Reading an antibody interface on a Roseivivax host attachment protein

The residue to look at first on this target is an arginine: a positive charge on a helix, with phenylalanines nearby and glutamates on the same stretch of helix. A binder here has to deal with both grease and charge. The target is a host attachment protein from an unclassified Roseivivax, and the binder is an antibody Fv, with a heavy chain (H:) and a light chain (L:). Nothing below was measured: the complexes are predicted structures, and each design was judged by how favorable its modelled interface looked.

Target sequence: MPVTFQIIRERGLVYVSCKGHVTMTESQKAFRAYLAHPDFREGQAHLIDTADALSYGEDVGSSAQFELQARLAEAMPKGPEDLVLAYYAPTQIGQKMARAALQAWQGIPFARVLVGETEAQILDMLGFPERRFADLTDLPERADARDTR
Starting design: VH: EVQLQESGPSLVKPSQTLSLTCSVTGDPEDVFQWSWIRKFPGNKLEYMGYILNERRRKYHPSLKSRISITRDTSKNQYYLQLNSVTTEDTATYYCASDKGDVWGAGTTVTVSS VL: DIVLTQSPATLSVTPGDSVSLSCRASQSVYVFLHWYQQKSHESPRLLIKYAKMRASGIPSRFSGSGSGTDFTLSINSVETEDFGMYFCQQNLRGRYTFGGGTKLEIK

In silico complex, binder last:
Amino acid sequence: MPVTFQIIRERGLVYVSCKGHVTMTESQKAFRAYLAHPDFREGQAHLIDTADALSYGEDVGSSAQFELQARLAEAMPKGPEDLVLAYYAPTQIGQKMARAALQAWQGIPFARVLVGETEAQILDMLGFPERRFADLTDLPERADARDTR
Amino acid sequence: EVQLQESGPSLVKPSQTLSLTCSVTGDPEDVFQWSWIRKFPGNKLEYMGYILNERRRKYHPSLKSRISITRDTSKNQYYLQLNSVTTEDTATYYCASDKGDVWGAGTTVTVSS
Amino acid sequence: DIVLTQSPATLSVTPGDSVSLSCRASQSVYVFLHWYQQKSHESPRLLIKYAKMRASGIPSRFSGSGSGTDFTLSINSVETEDFGMYFCQQNLRGRYTFGGGTKLEIK
């Protein structure tokens, strides 16, 4: 599956893995499964791992990705920061995806888009002491994860 | 792609419950939410609410005390119940999906004694 | 609730004219504003989503602009099939409201 997720309920976190050729159809399937998942809770932050993404179609570009994430905001509680989108973007493709999200959400105060180039960076921005995703319990060890900087 | 069709009574008496059915055909795989919208005489549209799944519903605050949106996935049907109707609930009622922005044809309901 | 005010209420044009329809929000909706068309005896049809994005299958003569509180739907060279009602709609934070509509009519 090009887009998969795992909810880490005790952390208020959903880990989203983007692998290979990411399409809007695959992204929509993952979002439907997430919203129906018994461990779904309002206010969960989204850690979007783009390290293994090889491409994304124009239908997953900034506009389509923004639309999908906007529907997620409808499912979250009202608060000072209703939507947290944390991009792990160690690659050029991941950086393009993250930059598109930054531009799309610019000026929208209830959305916080975070971008990190290493696992330790993005975990620190999320307020977690762990330095690797694998340390977040039940996440797979990455074969080519970037070194901590 | 999906097709939507509303069904239910065309006439309901004040204080009764309005019950409408949205029947879905086609492939709903990519639809995130199912909505009910109504259009009053004079072309005013009101978004009534939506259902995502069994646990996720949102209703317009002015309707929250008397509206219910439910589903039966085994029949591919979505339901609207509106309790304690008045003549002000006379409208054309639409169901809609958010995927592809598909609307049903609409069903006109008159509330009159 | 966020109130959407559309103007003008009616716009009379000759086919071939270019027109602009206005939608003003009572408070910022950022880019969470959408435009619908409804012709006589038809269901509403989504034209523009998120202020500026044309929906699938919508002709390029339709375009949207604006953000915050002031939004515009533009129709470049109106065609006879374009006459009907136009509604703006906002869905900021899942609270949906519609504008009162603009009637686009021939004359």

Numbering is sequential along each chain, not an antibody scheme. Residues without a prefix belong to the target.

That arginine is R71. In the starting model H:D98, in CDR-H3, formed a salt bridge with it. H:F32 in CDR-H1 lay against Q28, F31, R32 and R71, while H:R56 in CDR-H2 paired with E42. On the light chain, L:Y50 covered F66, E67 and A70, L:K49 paired with E67, and L:Y30 and L:F32 sat near F110. Substitutions were tried on the best design so far, which I'll call the baseline.

The first design combined L:Y50->L and L:Y96->D. L:Y50, in CDR-L2, lay across F66, E67 and A70. L:Y96, in CDR-L3, made only slight contact with R71 and E74. Predicted binding was strongly reduced, and the baseline stayed as it was. The model did not place the pair convincingly, so there are no new contacts to read. One possible reason is that D96 brought a negative charge close to E74, which is also negative.

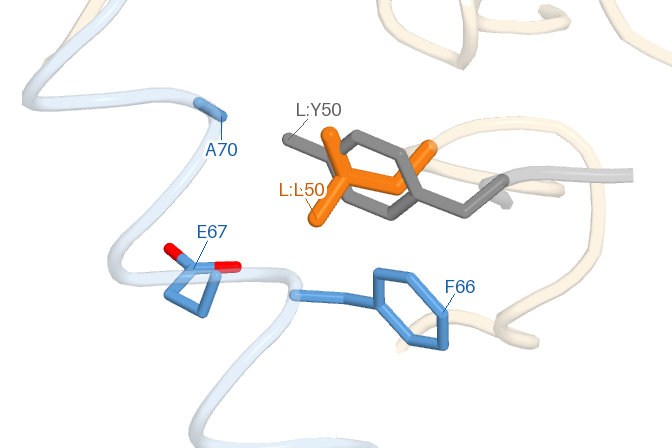
Close-up of L:Y50->L, with the old side chain in gray, the new one in orange and target residues F66, E67 and A70 in blue. These views use one predicted model apiece and draw its polar contacts as dashes; a bond that most other predictions lack is treated as absent in the text.

Next came L:V31->K with L:M53->S. L:V31, in CDR-L1, rested on F66, and L:M53, in CDR-L2, touched S63 at the edge of the site. Predicted binding improved, so K31 and S53 both entered the baseline. K31 still lay against F66, added I108, and its side chain hydrogen-bonded to the backbone of A104. S53 kept only a faint contact with S63. The likely gain is from lysine, whose long chain can cover a ring while its charged end finds a polar partner, but the two substitutions were not separated.

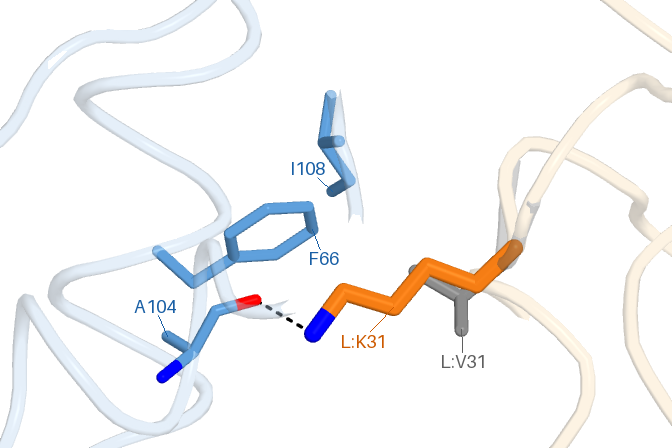
Close-up of L:V31->K, with target residues F66, A104 and I108.

The following design carried H:D30->N and L:G94->N. H:D30, in CDR-H1, formed a salt bridge with R32, and L:G94, in CDR-L3, came near E74 without much contact. This one fell a long way: predicted binding was strongly reduced, and neither substitution was kept. No trustworthy arrangement of the complex came out. Asparagine is close to aspartate in size but has no charge, so losing the attraction to R32 may have contributed. The change at L:G94 could matter just as much.

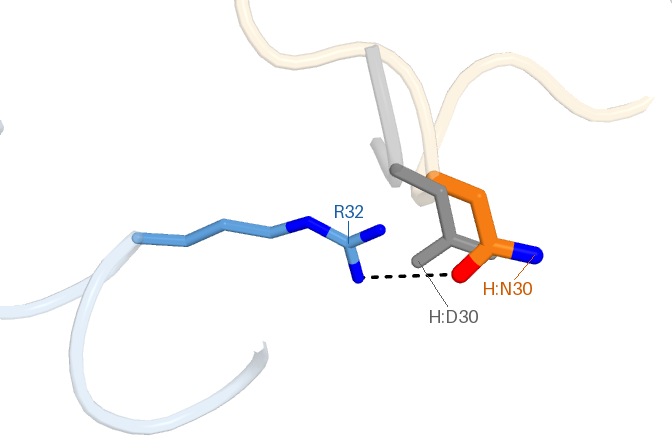
Close-up of H:D30->N, with target residue R32.

H:F32->Y and L:R93->E were then tried together. H:F32 sat among F31, R32, L35 and R71. L:R93, in CDR-L3, was busy: its side chain hydrogen-bonded to the backbone of P77, lay against K78 and F110, and formed a salt bridge with D82. Predicted binding was again strongly reduced, leaving the baseline unchanged, and the model gave no reliable new contacts. The charge reversal is the easier part to understand, since E93 would probably be repelled by D82 where arginine was attracted. What the added hydroxyl at H:32 did cannot be told from this pair.

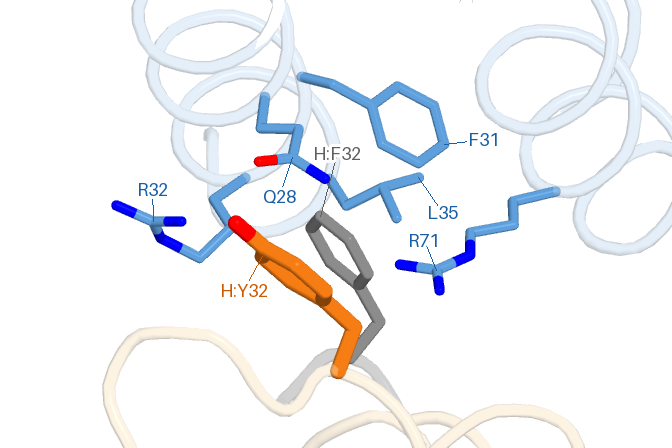
Close-up of H:F32->Y, laid onto the earlier design's pose, with target residues Q28, F31, R32, L35 and R71.

Another light-chain pair was L:F32->Y and L:N91->G. L:F32, in CDR-L1, packed against F66, I108 and F110, and L:N91, in CDR-L3, hydrogen-bonded to E74. The result was a large drop in predicted binding, and both were dropped. Y32 now met only A70, and G91 was left with a trace of contact to E74. L:R93 picked up A73, but H:D98 lost its packing on R71, L:Y30 its contact with F110 and L:K49 its packing on E67. Glycine has no side chain with which to hold E74, which may be part of the reason.

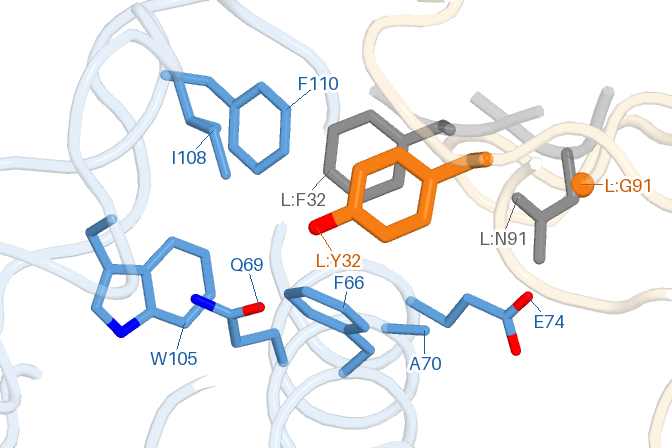
Close-up of L:F32->Y and L:N91->G, with target residues F66, Q69, A70, E74, W105, I108 and F110.

On the heavy chain, H:R56->Q was paired with H:D98->S. H:R56 lay along F40 and E42 and formed a salt bridge with E42, while H:D98 formed its salt bridge with R71. Predicted binding was strongly reduced, so arginine and aspartate stayed. The complex could not be modelled with confidence. Both replacements are neutral, so the likeliest explanation is the loss of charge facing E42 and R71, though the design can't say which loss mattered more.

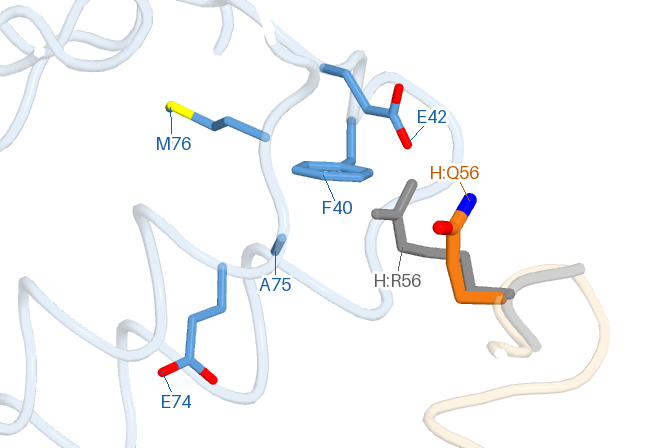
Close-up of H:R56->Q, laid onto the earlier design's pose, with target residues F40, E42, E74, A75 and M76.

H:K99->M was a single substitution in CDR-H3, at a residue with no lasting contact to the target. Here predicted binding improved, and M99 joined the baseline. M99 had no lasting contact either, and the salt bridge from H:D30 to R32 disappeared, so the contacts don't explain the gain. They do add a caution: a design could lose the H:D30 salt bridge and still come out ahead, so that loss alone may not account for the earlier N30 failure.

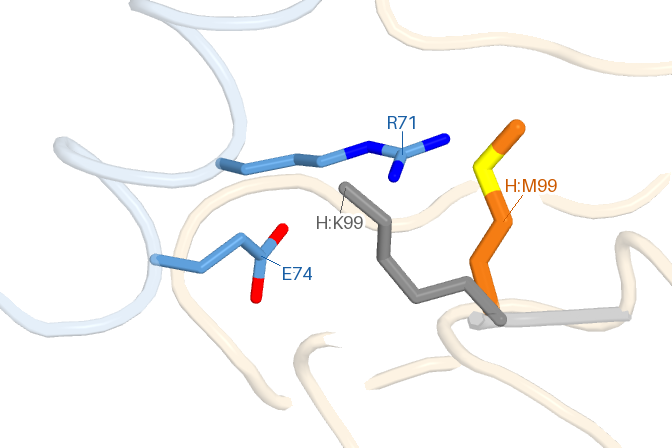
Close-up of H:K99->M, with target residues R71 and E74.

H:N53->I, also made alone, changed a CDR-H2 residue that only grazed L35 and A36. Predicted binding was essentially unchanged, and asparagine was retained. I53 packed against L35, as a greasy side chain might be expected to, and H:Y50 gained a hydrogen bond to E74. In exchange, H:L52 lost its own contact with L35. One hydrophobic residue seems to have taken over from another, with little net effect.

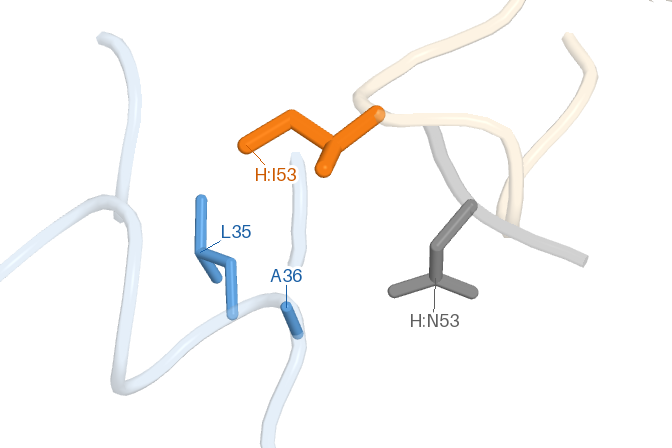
Close-up of H:N53->I, with target residues L35 and A36.

The next design had H:D98->H and L:Y30->L. H:D98 was still paired with R71, and L:Y30, in CDR-L1, lay on I108 and P109. Predicted binding was strongly reduced, and the baseline did not move. The new side chains had no dependable placement. Histidine lacks aspartate's negative charge, so a weaker hold on R71 is a reasonable inference, and it would fit the serine result too. Both times, though, a second substitution was present.

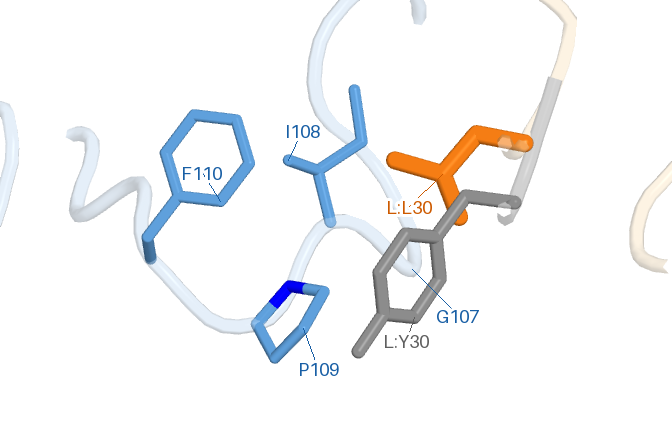
Close-up of L:Y30->L, with target residues G107, I108, P109 and F110.

H:R56->M came with L:Y50->D. H:R56 touched F40 and E42, held its salt bridge with E42, and also had a side-chain hydrogen bond to the backbone of A75. L:Y50 still covered F66, E67 and A70. Predicted binding dropped sharply, and both original residues were kept. With no believable pose, the reason has to come from chemistry: D50 would put a negative charge beside E67, where like charges repel.

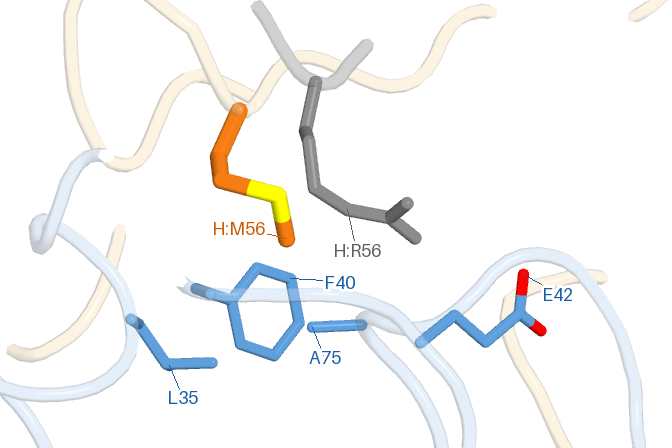
Close-up of H:R56->M, with target residues L35, F40, E42 and A75.

H:V31->A and L:Y50->I followed. H:V31, in CDR-H1, brushed R32, and L:Y50 had the same three neighbors as before. Once more predicted binding was strongly reduced, and neither change was adopted. This time the contacts could be read. A31 had none that lasted, and I50 kept F66 and E67 but lost A70. L:F32 moved from F66 to A70, H:F32 lost F31, and H:R56 lost the backbone of A75, while L:R93 gained side-chain hydrogen bonds to the backbones of P77 and K78. Isoleucine is greasy but has neither tyrosine's ring nor its hydroxyl, which may be why it was a poor stand-in.

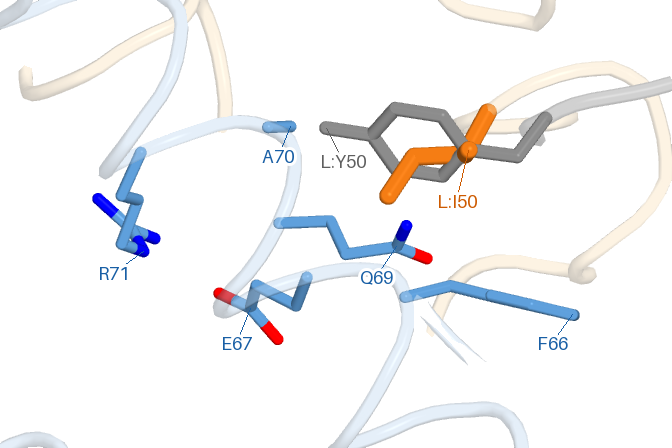
Close-up of L:Y50->I, with target residues F66, E67, Q69, A70 and R71.

H:R57->T was a lone substitution in CDR-H2, at a residue without steady target contact. Predicted binding stayed about the same, and arginine remained. T57 made no steady contact either. Elsewhere, L:R93 gained a hydrogen bond to the backbone of P77 and packing on D82, while H:R56 lost the backbone of A75 and H:D98 its salt bridge with R71. The small effect probably reflects a position that does little at the interface.

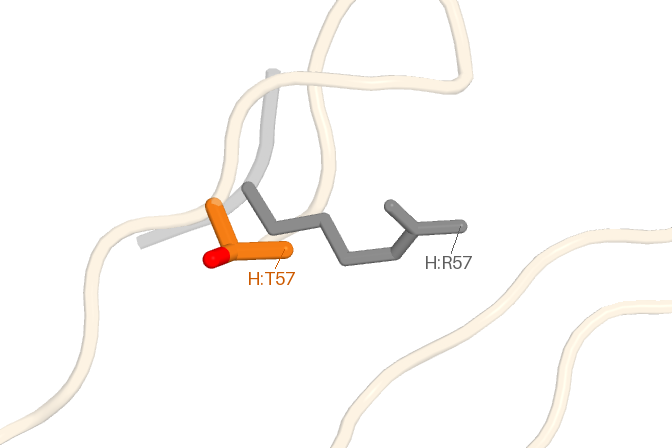
Close-up of H:R57->T, where no target residue is close enough to be drawn.

H:L52->I was combined with L:Y30->I. H:L52, in CDR-H2, packed against L35, and L:Y30 rested on I108 and P109. Predicted binding was reduced, though less severely than in the worst designs, and both changes were left out. I30 kept both of its neighbors, while I52 barely reached L35. That weaker contact may be the reason, but H:L52 also lost L35 in the I53 design without a drop, when I53 was there to cover it.

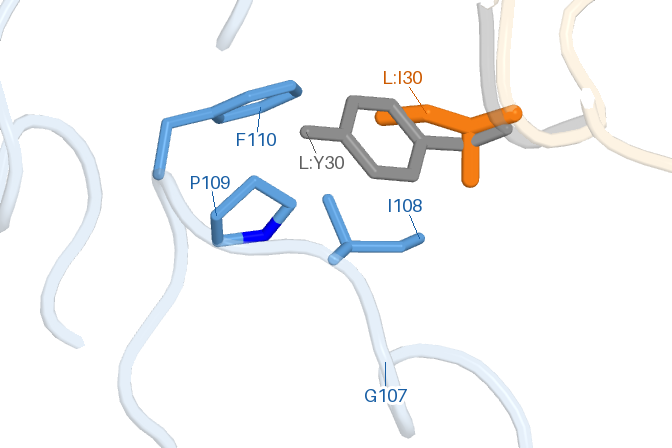
Close-up of L:Y30->I, with target residues G107, I108, P109 and F110.

L:Y50->I returned, now with H:E29->Q. H:E29, in CDR-H1, hydrogen-bonded to R32 through its backbone, and L:Y50 again covered F66, E67 and A70. Predicted binding was strongly reduced, so the baseline held. Q29 kept the backbone hydrogen bond, but I50 touched only F66. L:K31 left F66 for a hydrogen bond to Q69, L:Y30 lost I108, and H:R56 lost the backbone of A75. H:D98 and H:D101 also ended up close to E67, and that crowding of negative charges probably hurt.

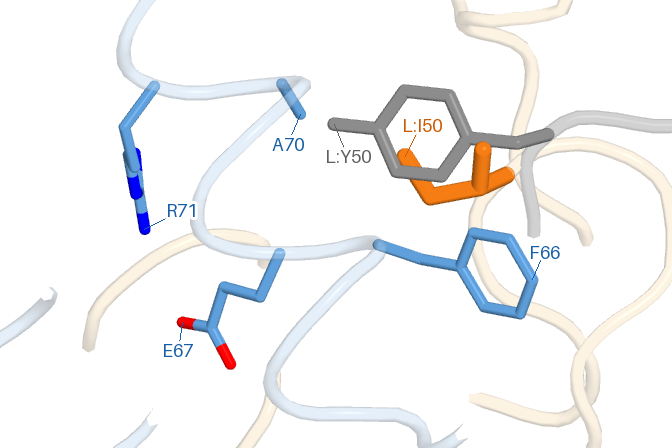
Close-up of L:Y50->I, with target residues F66, E67, A70 and R71.

H:M99->T and L:N91->R went in together. H:M99 had no steady contact, and L:N91 hydrogen-bonded to E74. Predicted binding improved, and T99 and R91 became part of the baseline. R91 packed against E74 and formed a salt bridge with it, and T99 packed on R71. H:V31 gained a backbone hydrogen bond to R32, and H:Y50 contacted A75 and hydrogen-bonded to its backbone. H:R56 lost that same backbone, and L:F32 lost F66. Opposite charges at R91 and E74 are the likely main reason, although T99 may have helped.

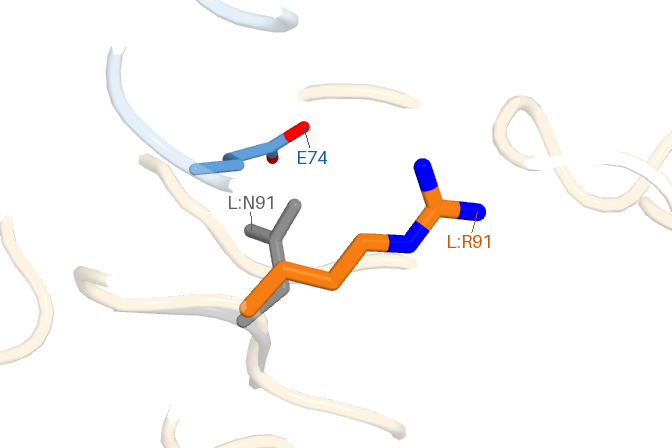
Close-up of L:N91->R, with target residue E74.

L:R91->V and L:L92->I changed two neighbors in CDR-L3. L:R91 held E74 by packing and a salt bridge, and L:L92 packed against F110. Predicted binding was reduced, and R91 and L92 stayed. V91 still lay against E74 and I92 against F110, while H:D98 regained packing on R71 and L:F32 regained F66. However, L:F32 lost E74, and so did L:H34, which had hydrogen-bonded to it. Valine cannot form a salt bridge, which is the simplest reading of the drop.

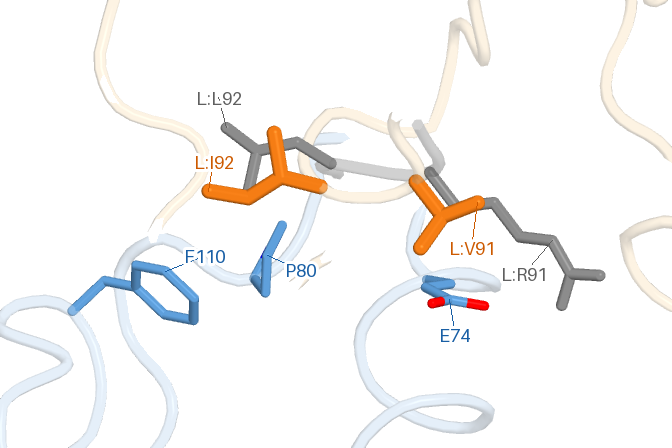
Close-up of L:R91->V and L:L92->I, with target residues E74, P80 and F110.

The overall best was therefore the design with H:M99->T and L:N91->R. Relative to the start it carries H:K99->T, L:V31->K, L:M53->S and L:N91->R, and its predicted binding is greatly improved.

Final design: VH: EVQLQESGPSLVKPSQTLSLTCSVTGDPEDVFQWSWIRKFPGNKLEYMGYILNERRRKYHPSLKSRISITRDTSKNQYYLQLNSVTTEDTATYYCASDTGDVWGAGTTVTVSS VL: DIVLTQSPATLSVTPGDSVSLSCRASQSVYKFLHWYQQKSHESPRLLIKYAKSRASGIPSRFSGSGSGTDFTLSINSVETEDFGMYFCQQRLRGRYTFGGGTKLEIK

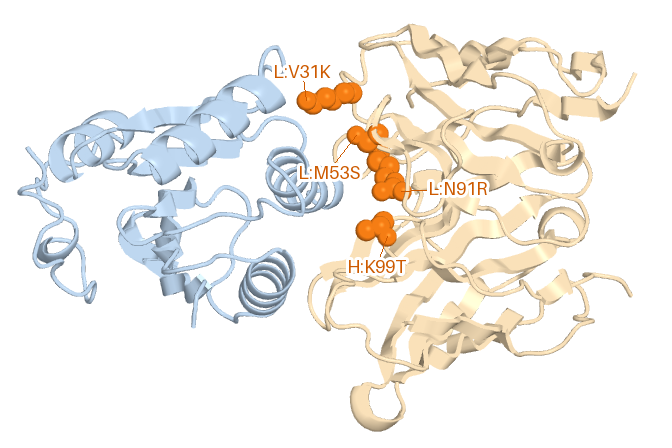
The whole final complex, with the target in pale blue, the binder in pale orange and the side chains that differ from the start as orange spheres.

What does this target want from a binder? The predictions favor positive charge facing E74 and E67. L:R91 and L:K49 supply it, with L:Y50, L:H34 and L:Y96 adding hydrogen bonds to E74. They favor tyrosine at L:50, since leucine, aspartate and isoleucine all came out much worse, though never alone. They favor aspartate at H:98 opposite R71; serine and histidine fared badly, again with partners. Aromatic or greasy side chains suit the F31 and L35 side (H:F32, H:L52) and the I108 to F110 loop (L:Y30, L:F32, L:L92). Lysine at L:31 suits F66 and the backbone of A104.

H:R56 is less settled. Both neutral replacements came with large drops, yet it makes no listed contact in the final model. H:N53 and H:R57 look tolerant, and H:99 did better without lysine. The things to avoid are negative charge near E67, E74 or D82, and small or uncharged replacements where a charge pair is doing the work. All of this is what the models prefer; whether any of these designs binds is unknown.